# Interface mutations in a nanobody designed against prefoldin subunit alpha

The target was prefoldin subunit alpha: MENESRVNVTEELNYLRSLIESIDGQVNTLIRGLEELRKAHLALTDTNLAVSKETRVAIGAGIFMEATLKLDGKLLVPIGSDIFIHEDPAAARTRLEENMKEVETSISGLNSQRDEISRRYDTILAAAQSQSGENRDVRRNQK

The starting nanobody, numbered sequentially along its chain, was: DVQLQASGGGSVQAGGSLRLSCVASQNISDLYMMGWYRQVPGSQRERVALIADILIEYAGSVEGRFTISRDNAKNSIYLQMNNLKPEDSAVYYCRALANRFYWGQGTQVTVSS

Computed backbone of the complex, before any changes:
């Protein structure tokens, strides 16, 4: 009976741990997606990148061409269905910031779920430890 | 690049059901997140539902009526829409996050009184 109770508690703790690991994995995945958006955002806001207009473009077989960026022009941005429009850098930056906020909100929601599951894990663990401690205290007092 | 193709729209009476499908050109397990959005002409697109591995979120106006799901083997996500209301009428779009956000073409949903 007590052995079966420990197995059931162990199974629940393992289940909760696996949920936490799954949430951590999803958060890491979304952070990678967020970093992709941050790369574009940095390019639109970094004055050092704006001053450094020269770049290299790969044309295949390890060969590169030197290129100059048009940092004060409109950007070509996708709007869906393989259609692109020219957009002011300020408008593109705002759209990127909105997209980043959406991803950040999803990460925050996952972290909140993780915190709830972690608290449930700690509660179950503390209850199991308290029951074991009570049994030990009774034995000590009889000595 | 990720190509997304949405389908399954149509016309139904209020209280009816529709199931939207979105097929991706690559393994959706490689995508960071997918979702459904909708747009009424003259308005901004609004989020309806999101899905990733364990993340599922709905807009408050559709929670309990709509269900998002994923089938990795078919490279697809779905939106099961039950108890449809006239205010659900819109063009529905599929969206995915990879190196950037990608949008599919819309599919029209029309709900009549």
């Amino acid at each position: 009976m007590e052995n079966e109770s420990r197995v059931n508690v162990t199974e629940e703790l393992n289940y909760l741990r696996s949920l936490i690991e799954s949430i951590d994995g999803q958060v890491n995945t979304l952070i990678r997606g967020l970093e992709e958006l941050r790369k574009a955002h940095l390019a639109l806001t970094d004055t050092n990148l704006a001053v450094s207009k020269e770049t290299r473009v790969a044309i295949g077989a390890g060969i590169f061409m030197e290129a100059t960026l048009k940092l004060d022009g409109k950007l070509l941005v996708p709007i869906g269905s393989d259609i692109f429009i020219h957009e002011d850098p300020a408008a593109a930056r705002t759209r990127l910031e909105e997209n980043m906020k959406e991803v950040e909100t999803s990460i925050s929601g996952l972290n909140s779920q993780r915190d709830e599951i972690s608290r449930r894990y700690d509660t179950i663990l503390a209850a199991a430890q308290s029951q074991s401690g009570e049994n030990r205290d009774v034995r000590r007092n009889q000595k | 690049d990720v190509q997304l193709q949405a389908s399954g729209g149509g016309s139904v009476q209020a209280g009816g059901s529709l199931r939207l499908s979105c097929v991706a050109s690559q393994n959706i397990s490689d995508l960071y997140m997918m979702g459904w959005y909708r747009q009424v002409p003259g308005s901004q697109r609004e989020r309806v539902a999101l899905i990733a591995d364990i993340l599922i979120e709905y807009a408050g106006s559709v929670e309990g009526r709509f269900t998002i799901s994923r089938d990795n083997a078919k490279n697809s996500i779905y939106l099961q829409m039950n108890n449809l209301k006239p205010e659900d009428s819109a063009v529905y779009y599929c969206r995915a996050l990879a190196n950037r956000f990608y949008w599919g073409q819309g599919t029209q949903v029309t709900v009549s009184s």

Every binding outcome below was computed from predicted structures, and nothing was measured.

## The CDR2 and CDR3 loops

Swapping in I54H gave a weaker predicted binder than the starting design, which served as the baseline. In CDR2, Ile54 had rested against target residues Ser22, Ile23, Gln26 and Leu110, whereas the histidine variant could not be placed reliably. A polar ring was probably a poor substitute for an aliphatic side chain on this partly hydrophobic helical surface.

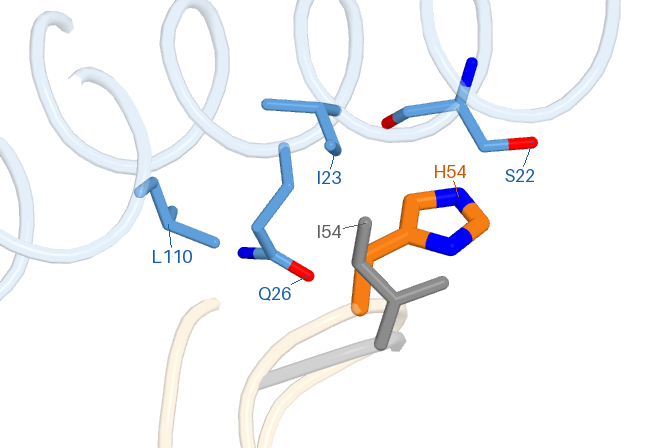
I54H laid onto the baseline pose, with the old side chain in gray, the new one in orange, and target Ser22, Ile23, Gln26 and Leu110 in blue. Each close-up shows one of several predicted models, with close polar atoms joined by dashes; the text counts only contacts that most of the models share.

Relative to the baseline, R100M left the predicted association about the same. Arginine and methionine at this CDR3 position both lay against Pro78 in a target strand, suggesting that the contact needed a long side chain more than a charge. New contacts appeared elsewhere, including a salt bridge from binder Arg47 to target Glu102, but the mutation was not retained.

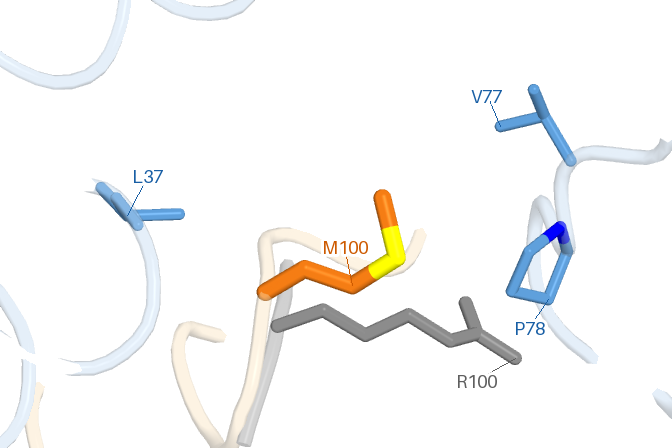
R100M beside target residues Leu37, Val77 and Pro78.

## CDR1 and the neighbouring loops

When Y32I was introduced, the modelled complex was weaker. Tyr32 of CDR1 had covered target Thr29, Arg32 and Gly33. The variant had no dependable binding pose, so its contacts could not show why the smaller side chain fared worse in this background.

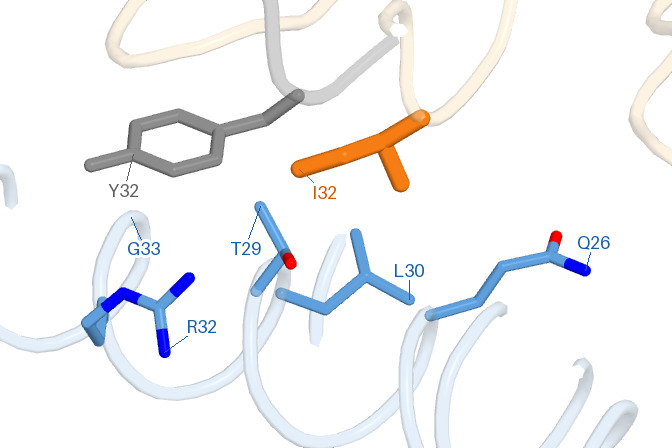
Y32I with target residues Gln26, Thr29, Leu30, Arg32 and Gly33.

With A98T, the nanobody was predicted to bind more loosely. Ala98 of CDR3 had only grazed target Gly33 and Glu36, and the threonine variant's position on the target was uncertain. A β-branched residue may have disturbed the loop, although such marginal contacts explained little.

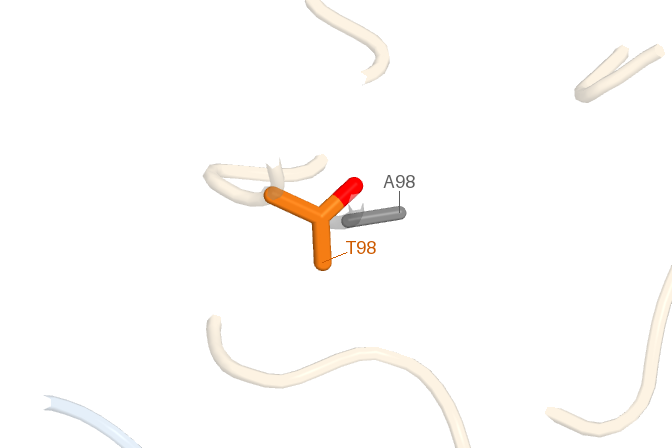
A98T laid onto the baseline pose, with no target residue close enough to be drawn.

Substituting A52T produced a weaker binder in the prediction. Ala52 of CDR2 had sat against target Gln26, and no convincing arrangement emerged with threonine. The site may have had room for a methyl group but little more.

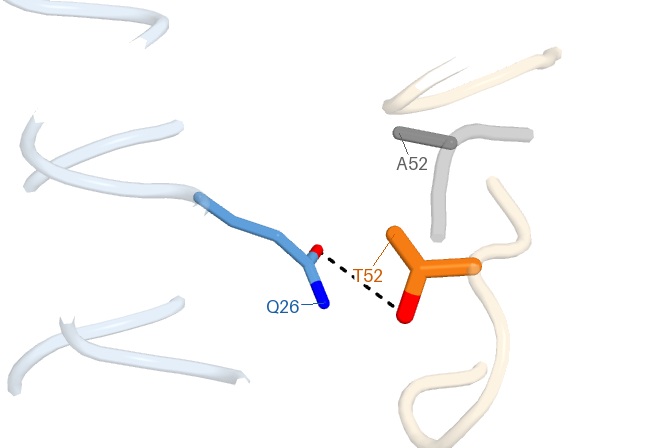
A52T next to target residue Gln26.

Compared with the baseline, D53A weakened the computed association. Binder Asp53 had formed a backbone hydrogen bond with target Gln26, and the variant lacked a reliable pose. Because alanine retains the same backbone groups, that bond alone did not explain the loss.

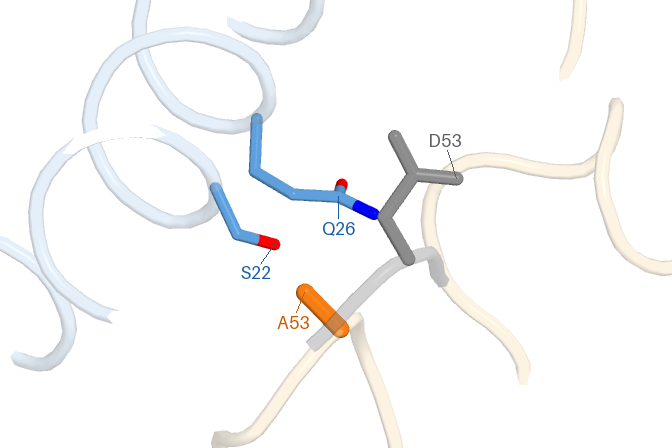
D53A with target residues Ser22 and Gln26.

## The helical face around target Leu30 and Val103

When L97F was introduced, the predicted complex was tighter, and this variant became the baseline. Leu97 of CDR3 had scarcely reached target Gly33 and Val103, whereas phenylalanine pressed against both and extended to Leu30 and Leu37. The ring plausibly filled a hydrophobic hollow left by the glycine's lack of a side chain.

Contacts also shifted elsewhere. Binder Arg47 gained a salt bridge to target Glu102, and binder Asp53 exchanged its backbone bond with Gln26 for a hydrogen bond to Ser22. Binder Tyr32 gained target Gln26 and lost Gly33, while binder Ile54 lost Ser22.

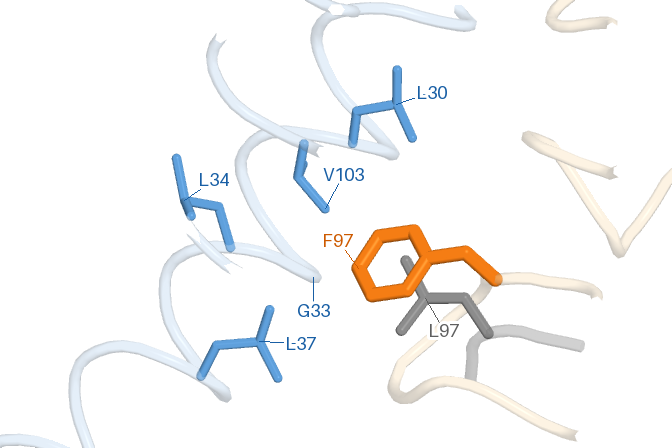
L97F among target residues Leu30, Gly33, Leu34, Leu37 and Val103.

With M33F added to this baseline, the nanobody was expected to bind far more loosely. Met33 of CDR1 had leaned on target Val103, and the phenylalanine variant could not be positioned with confidence. A flexible methionine probably fitted between the target helices in a way that a rigid ring could not.

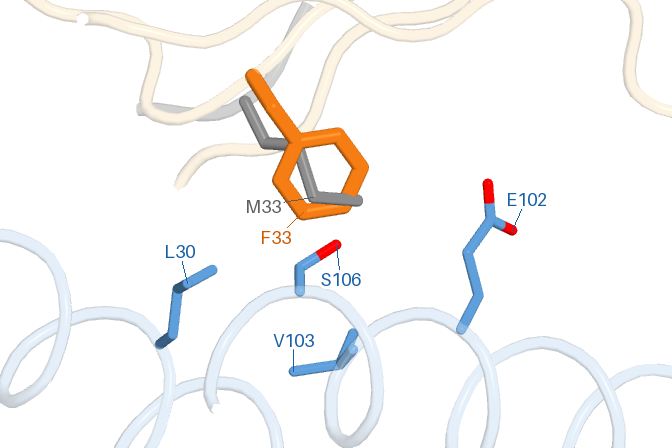
M33F with target residues Leu30, Glu102, Val103 and Ser106.

## CDR1 and CDR2 along the target helices

Swapping I54H into the Phe97 background gave a far weaker predicted binder. Here binder Ile54 had contacted target Ile23 and Gln113, and histidine again yielded no trustworthy pose. The added packing in CDR3 apparently could not compensate for losing this aliphatic residue.

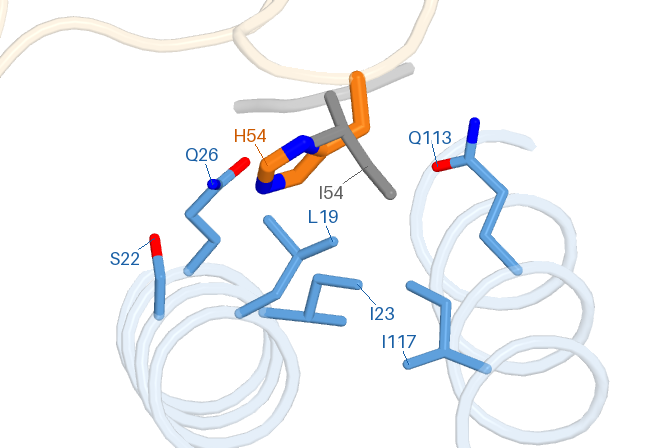
I54H with target residues Leu19, Ser22, Ile23, Gln26, Gln113 and Ile117.

Relative to the baseline, Y32F weakened the modelled association. Binder Tyr32 had lain against target Gln26 and Thr29, with a backbone hydrogen bond to Gln26. Phenylalanine kept both neighbours and added Leu30 but lost the bond, perhaps through a shift of the loop. Binder Met33 also gained target Glu102 and Ser106, so broader contact did not ensure a better outcome.

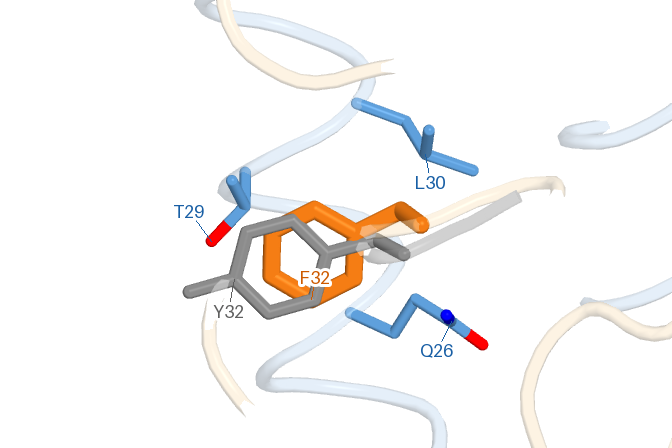
Y32F beside target residues Gln26, Thr29 and Leu30.

When L55V was introduced, the computed complex was far weaker. Leu55 of CDR2 had spanned Ser106, Gly109, Leu110 and Gln113 along one target helix, and the variant had no well-defined placement. Valine, being shorter and branched nearer the backbone, may have failed to reach the shallow surface at Gly109.

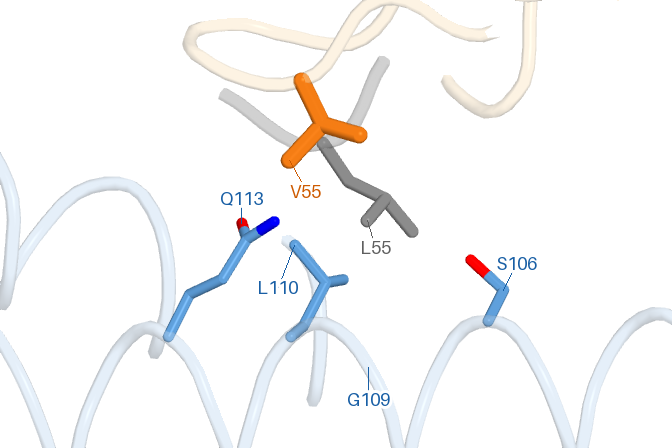
L55V facing target residues Ser106, Gly109, Leu110 and Gln113.

With D53G, the nanobody was predicted to bind more tightly, and the mutation joined L97F in the baseline. Binder Asp53 had touched target Ser22 and Gln26 and formed hydrogen bonds to Ser22 and the Ile23 backbone, whereas glycine merely brushed Gln26. Elsewhere, binder Met33 gained contact with target Glu102 and binder Arg95 a hydrogen bond to target Asn99, while binder Tyr32 lost its packing against Gln26.

Glycine may have allowed a backbone conformation that seated the other loops better. That would fit the poorer result with alanine, which also removed the charge, although alanine was tested in a different background.

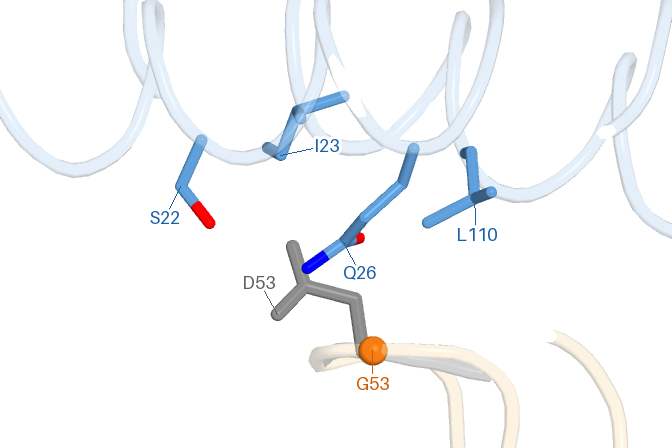
D53G with target residues Ser22, Ile23, Gln26 and Leu110.

Placing I54H next to the new glycine left a weaker predicted binder. This time histidine could be located: it lay against target Leu19 and made a backbone hydrogen bond with Gln113, in place of isoleucine's packing against Ile23 and Gln113. Its poorer showing in every background suggested that the aliphatic contact with Ile23 was worth more than these replacements.

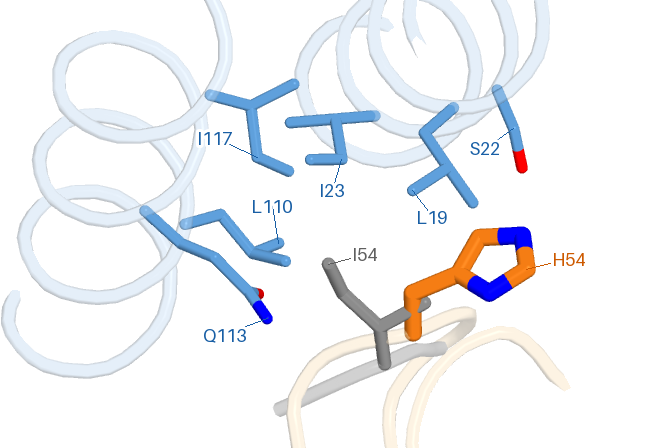
I54H with target residues Leu19, Ser22, Ile23, Leu110, Gln113 and Ile117.

## The surface from target Glu102 to Leu110

Against the same baseline, M33F greatly weakened the predicted association. Binder Met33 had bridged two target helices through Leu30, Glu102 and Val103, and phenylalanine once more gave no credible pose. The repeated result supported the inference that shape and flexibility mattered here as well as hydrophobicity.

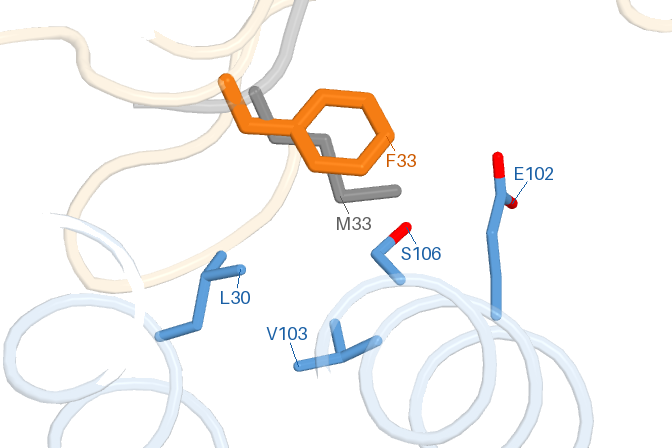
M33F among target residues Leu30, Glu102, Val103 and Ser106.

When F97Y was introduced, the modelled complex was far weaker. Tyrosine kept the ring's contacts with target Leu30 and Gly33 but lost Leu37 and Val103. New contacts from binder Leu55 to target Gln113 and from binder Tyr102 to target Gly80 did not make up the difference. The hydroxyl was probably costly to bury in a nonpolar hollow and displaced the ring.

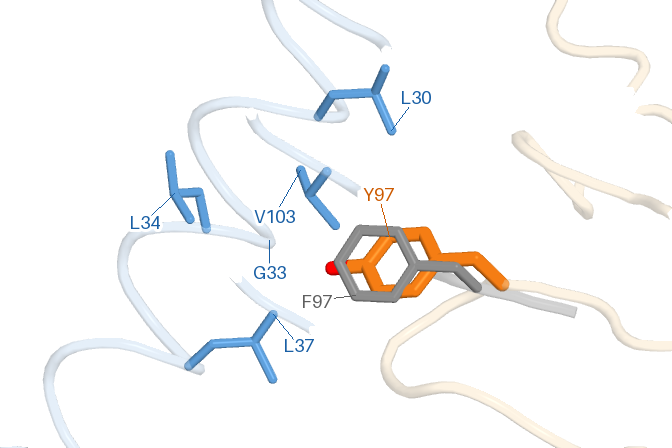
F97Y among target residues Leu30, Gly33, Leu34, Leu37 and Val103.

With L55V in the Gly53 background, the nanobody was again expected to bind far more loosely. Binder Leu55 had covered target Ser106, Gly109 and Leu110, and the valine variant's pose remained unresolved. Any freedom that glycine gave the loop seemingly did not offset the shorter, β-branched side chain.

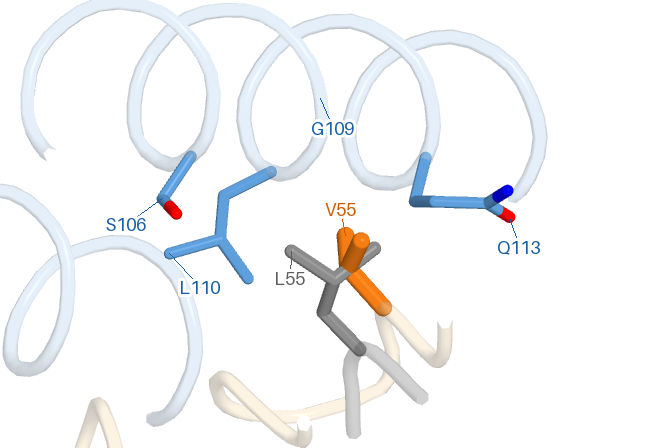
L55V with target residues Ser106, Gly109, Leu110 and Gln113.

## CDR1 opposite target Thr29

Swapping in Y32H gave predicted binding much like that of the baseline, and the mutation was not kept. Binder Tyr32 had by now rested only on target Thr29, while histidine added Leu30 and a backbone hydrogen bond with Gln26. These gains may have been balanced by the cost of placing a polar ring beside leucine.

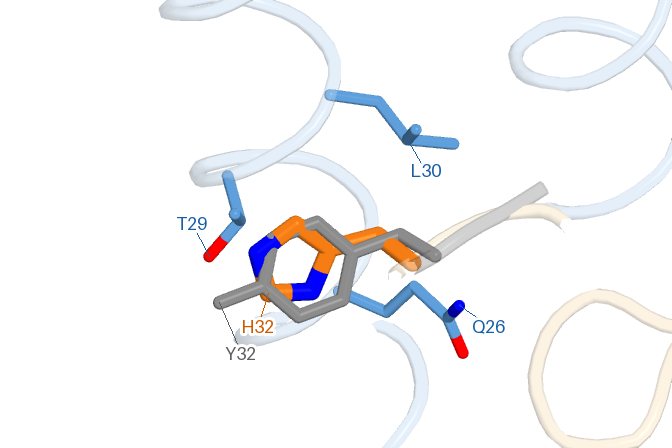
Y32H beside target residues Gln26, Thr29 and Leu30.

Relative to the baseline carrying L97F+D53G, Y32I strengthened the predicted association and was retained. Isoleucine fitted against target Gln26, Thr29 and Leu30, where tyrosine had met only Thr29. Binder Asn99 gained contact with target Glu36, although binder Arg47 lost its salt bridge and binder Leu55 lost target Ser106 and Leu110.

The same mutation had been unfavorable in the starting design, where tyrosine also covered target Arg32 and Gly33. The intervening mutations may have reseated CDR1 so that a compact aliphatic group fitted better. Reaching Leu30 was not a sufficient explanation, since phenylalanine and histidine had also done so.

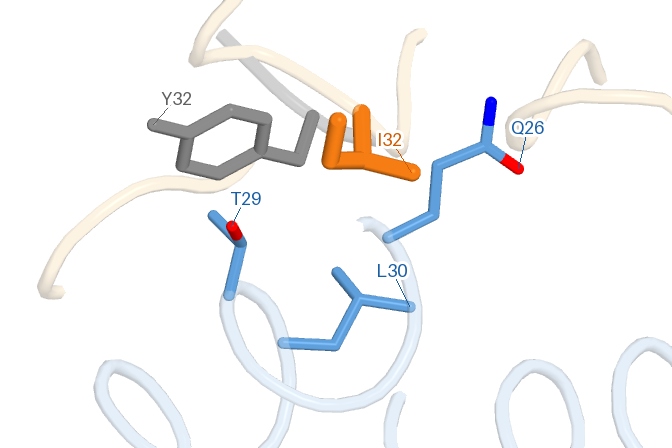
Y32I beside target residues Gln26, Thr29 and Leu30.

## The interface as a whole

The best design carried Y32I+D53G+L97F: DVQLQASGGGSVQAGGSLRLSCVASQNISDLIMMGWYRQVPGSQRERVALIAGILIEYAGSVEGRFTISRDNAKNSIYLQMNNLKPEDSAVYYCRAFANRFYWGQGTQVTVSS

Its predicted binding was far better than that of the starting nanobody, although confidence in the modelled interface was only moderate.

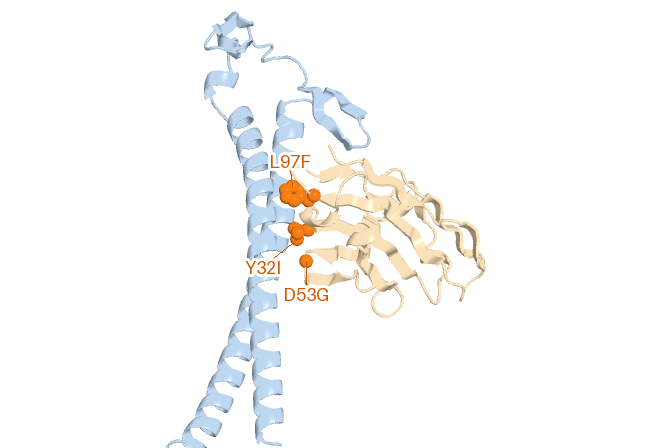
The whole final complex, with the target in pale blue, the binder in pale orange, and Y32I+D53G+L97F as orange spheres.

The predictions favored a closely fitted nonpolar surface against the target helices. At its centre, binder Phe97 covered target Leu30, Gly33, Leu37 and Val103, and the flexible binder Met33 met target Glu102, Val103 and Ser106. In CDR2, they favored the aliphatic Ile54 against target Ile23 and Gln113, and Leu55 over target Gly109, preceded by the small Ala52 and Gly53. Isoleucine was preferred at binder position 32 only once the other two mutations were present.

Around this core, binder Arg95 bonded to target Asn99 and Glu102, framework Tyr37 to target Glu102, and framework Gln3 to target Asp82, which also lay near the like charge of binder Asp1. Binder Phe101 rested on target Asn99 and Val103. None of these binder positions was varied, so their importance remained untested. Binder position 100 accepted either arginine or methionine against target Pro78.

The changes to avoid in the binder, according to the predictions, were a ring hydroxyl at position 97, phenylalanine at 32 or 33, histidine at 54, alanine at 53, and the β-branched threonine at 52 or 98 and valine at 55. Overall, they favored side chains matched in shape to the helical surface over added bulk or polarity.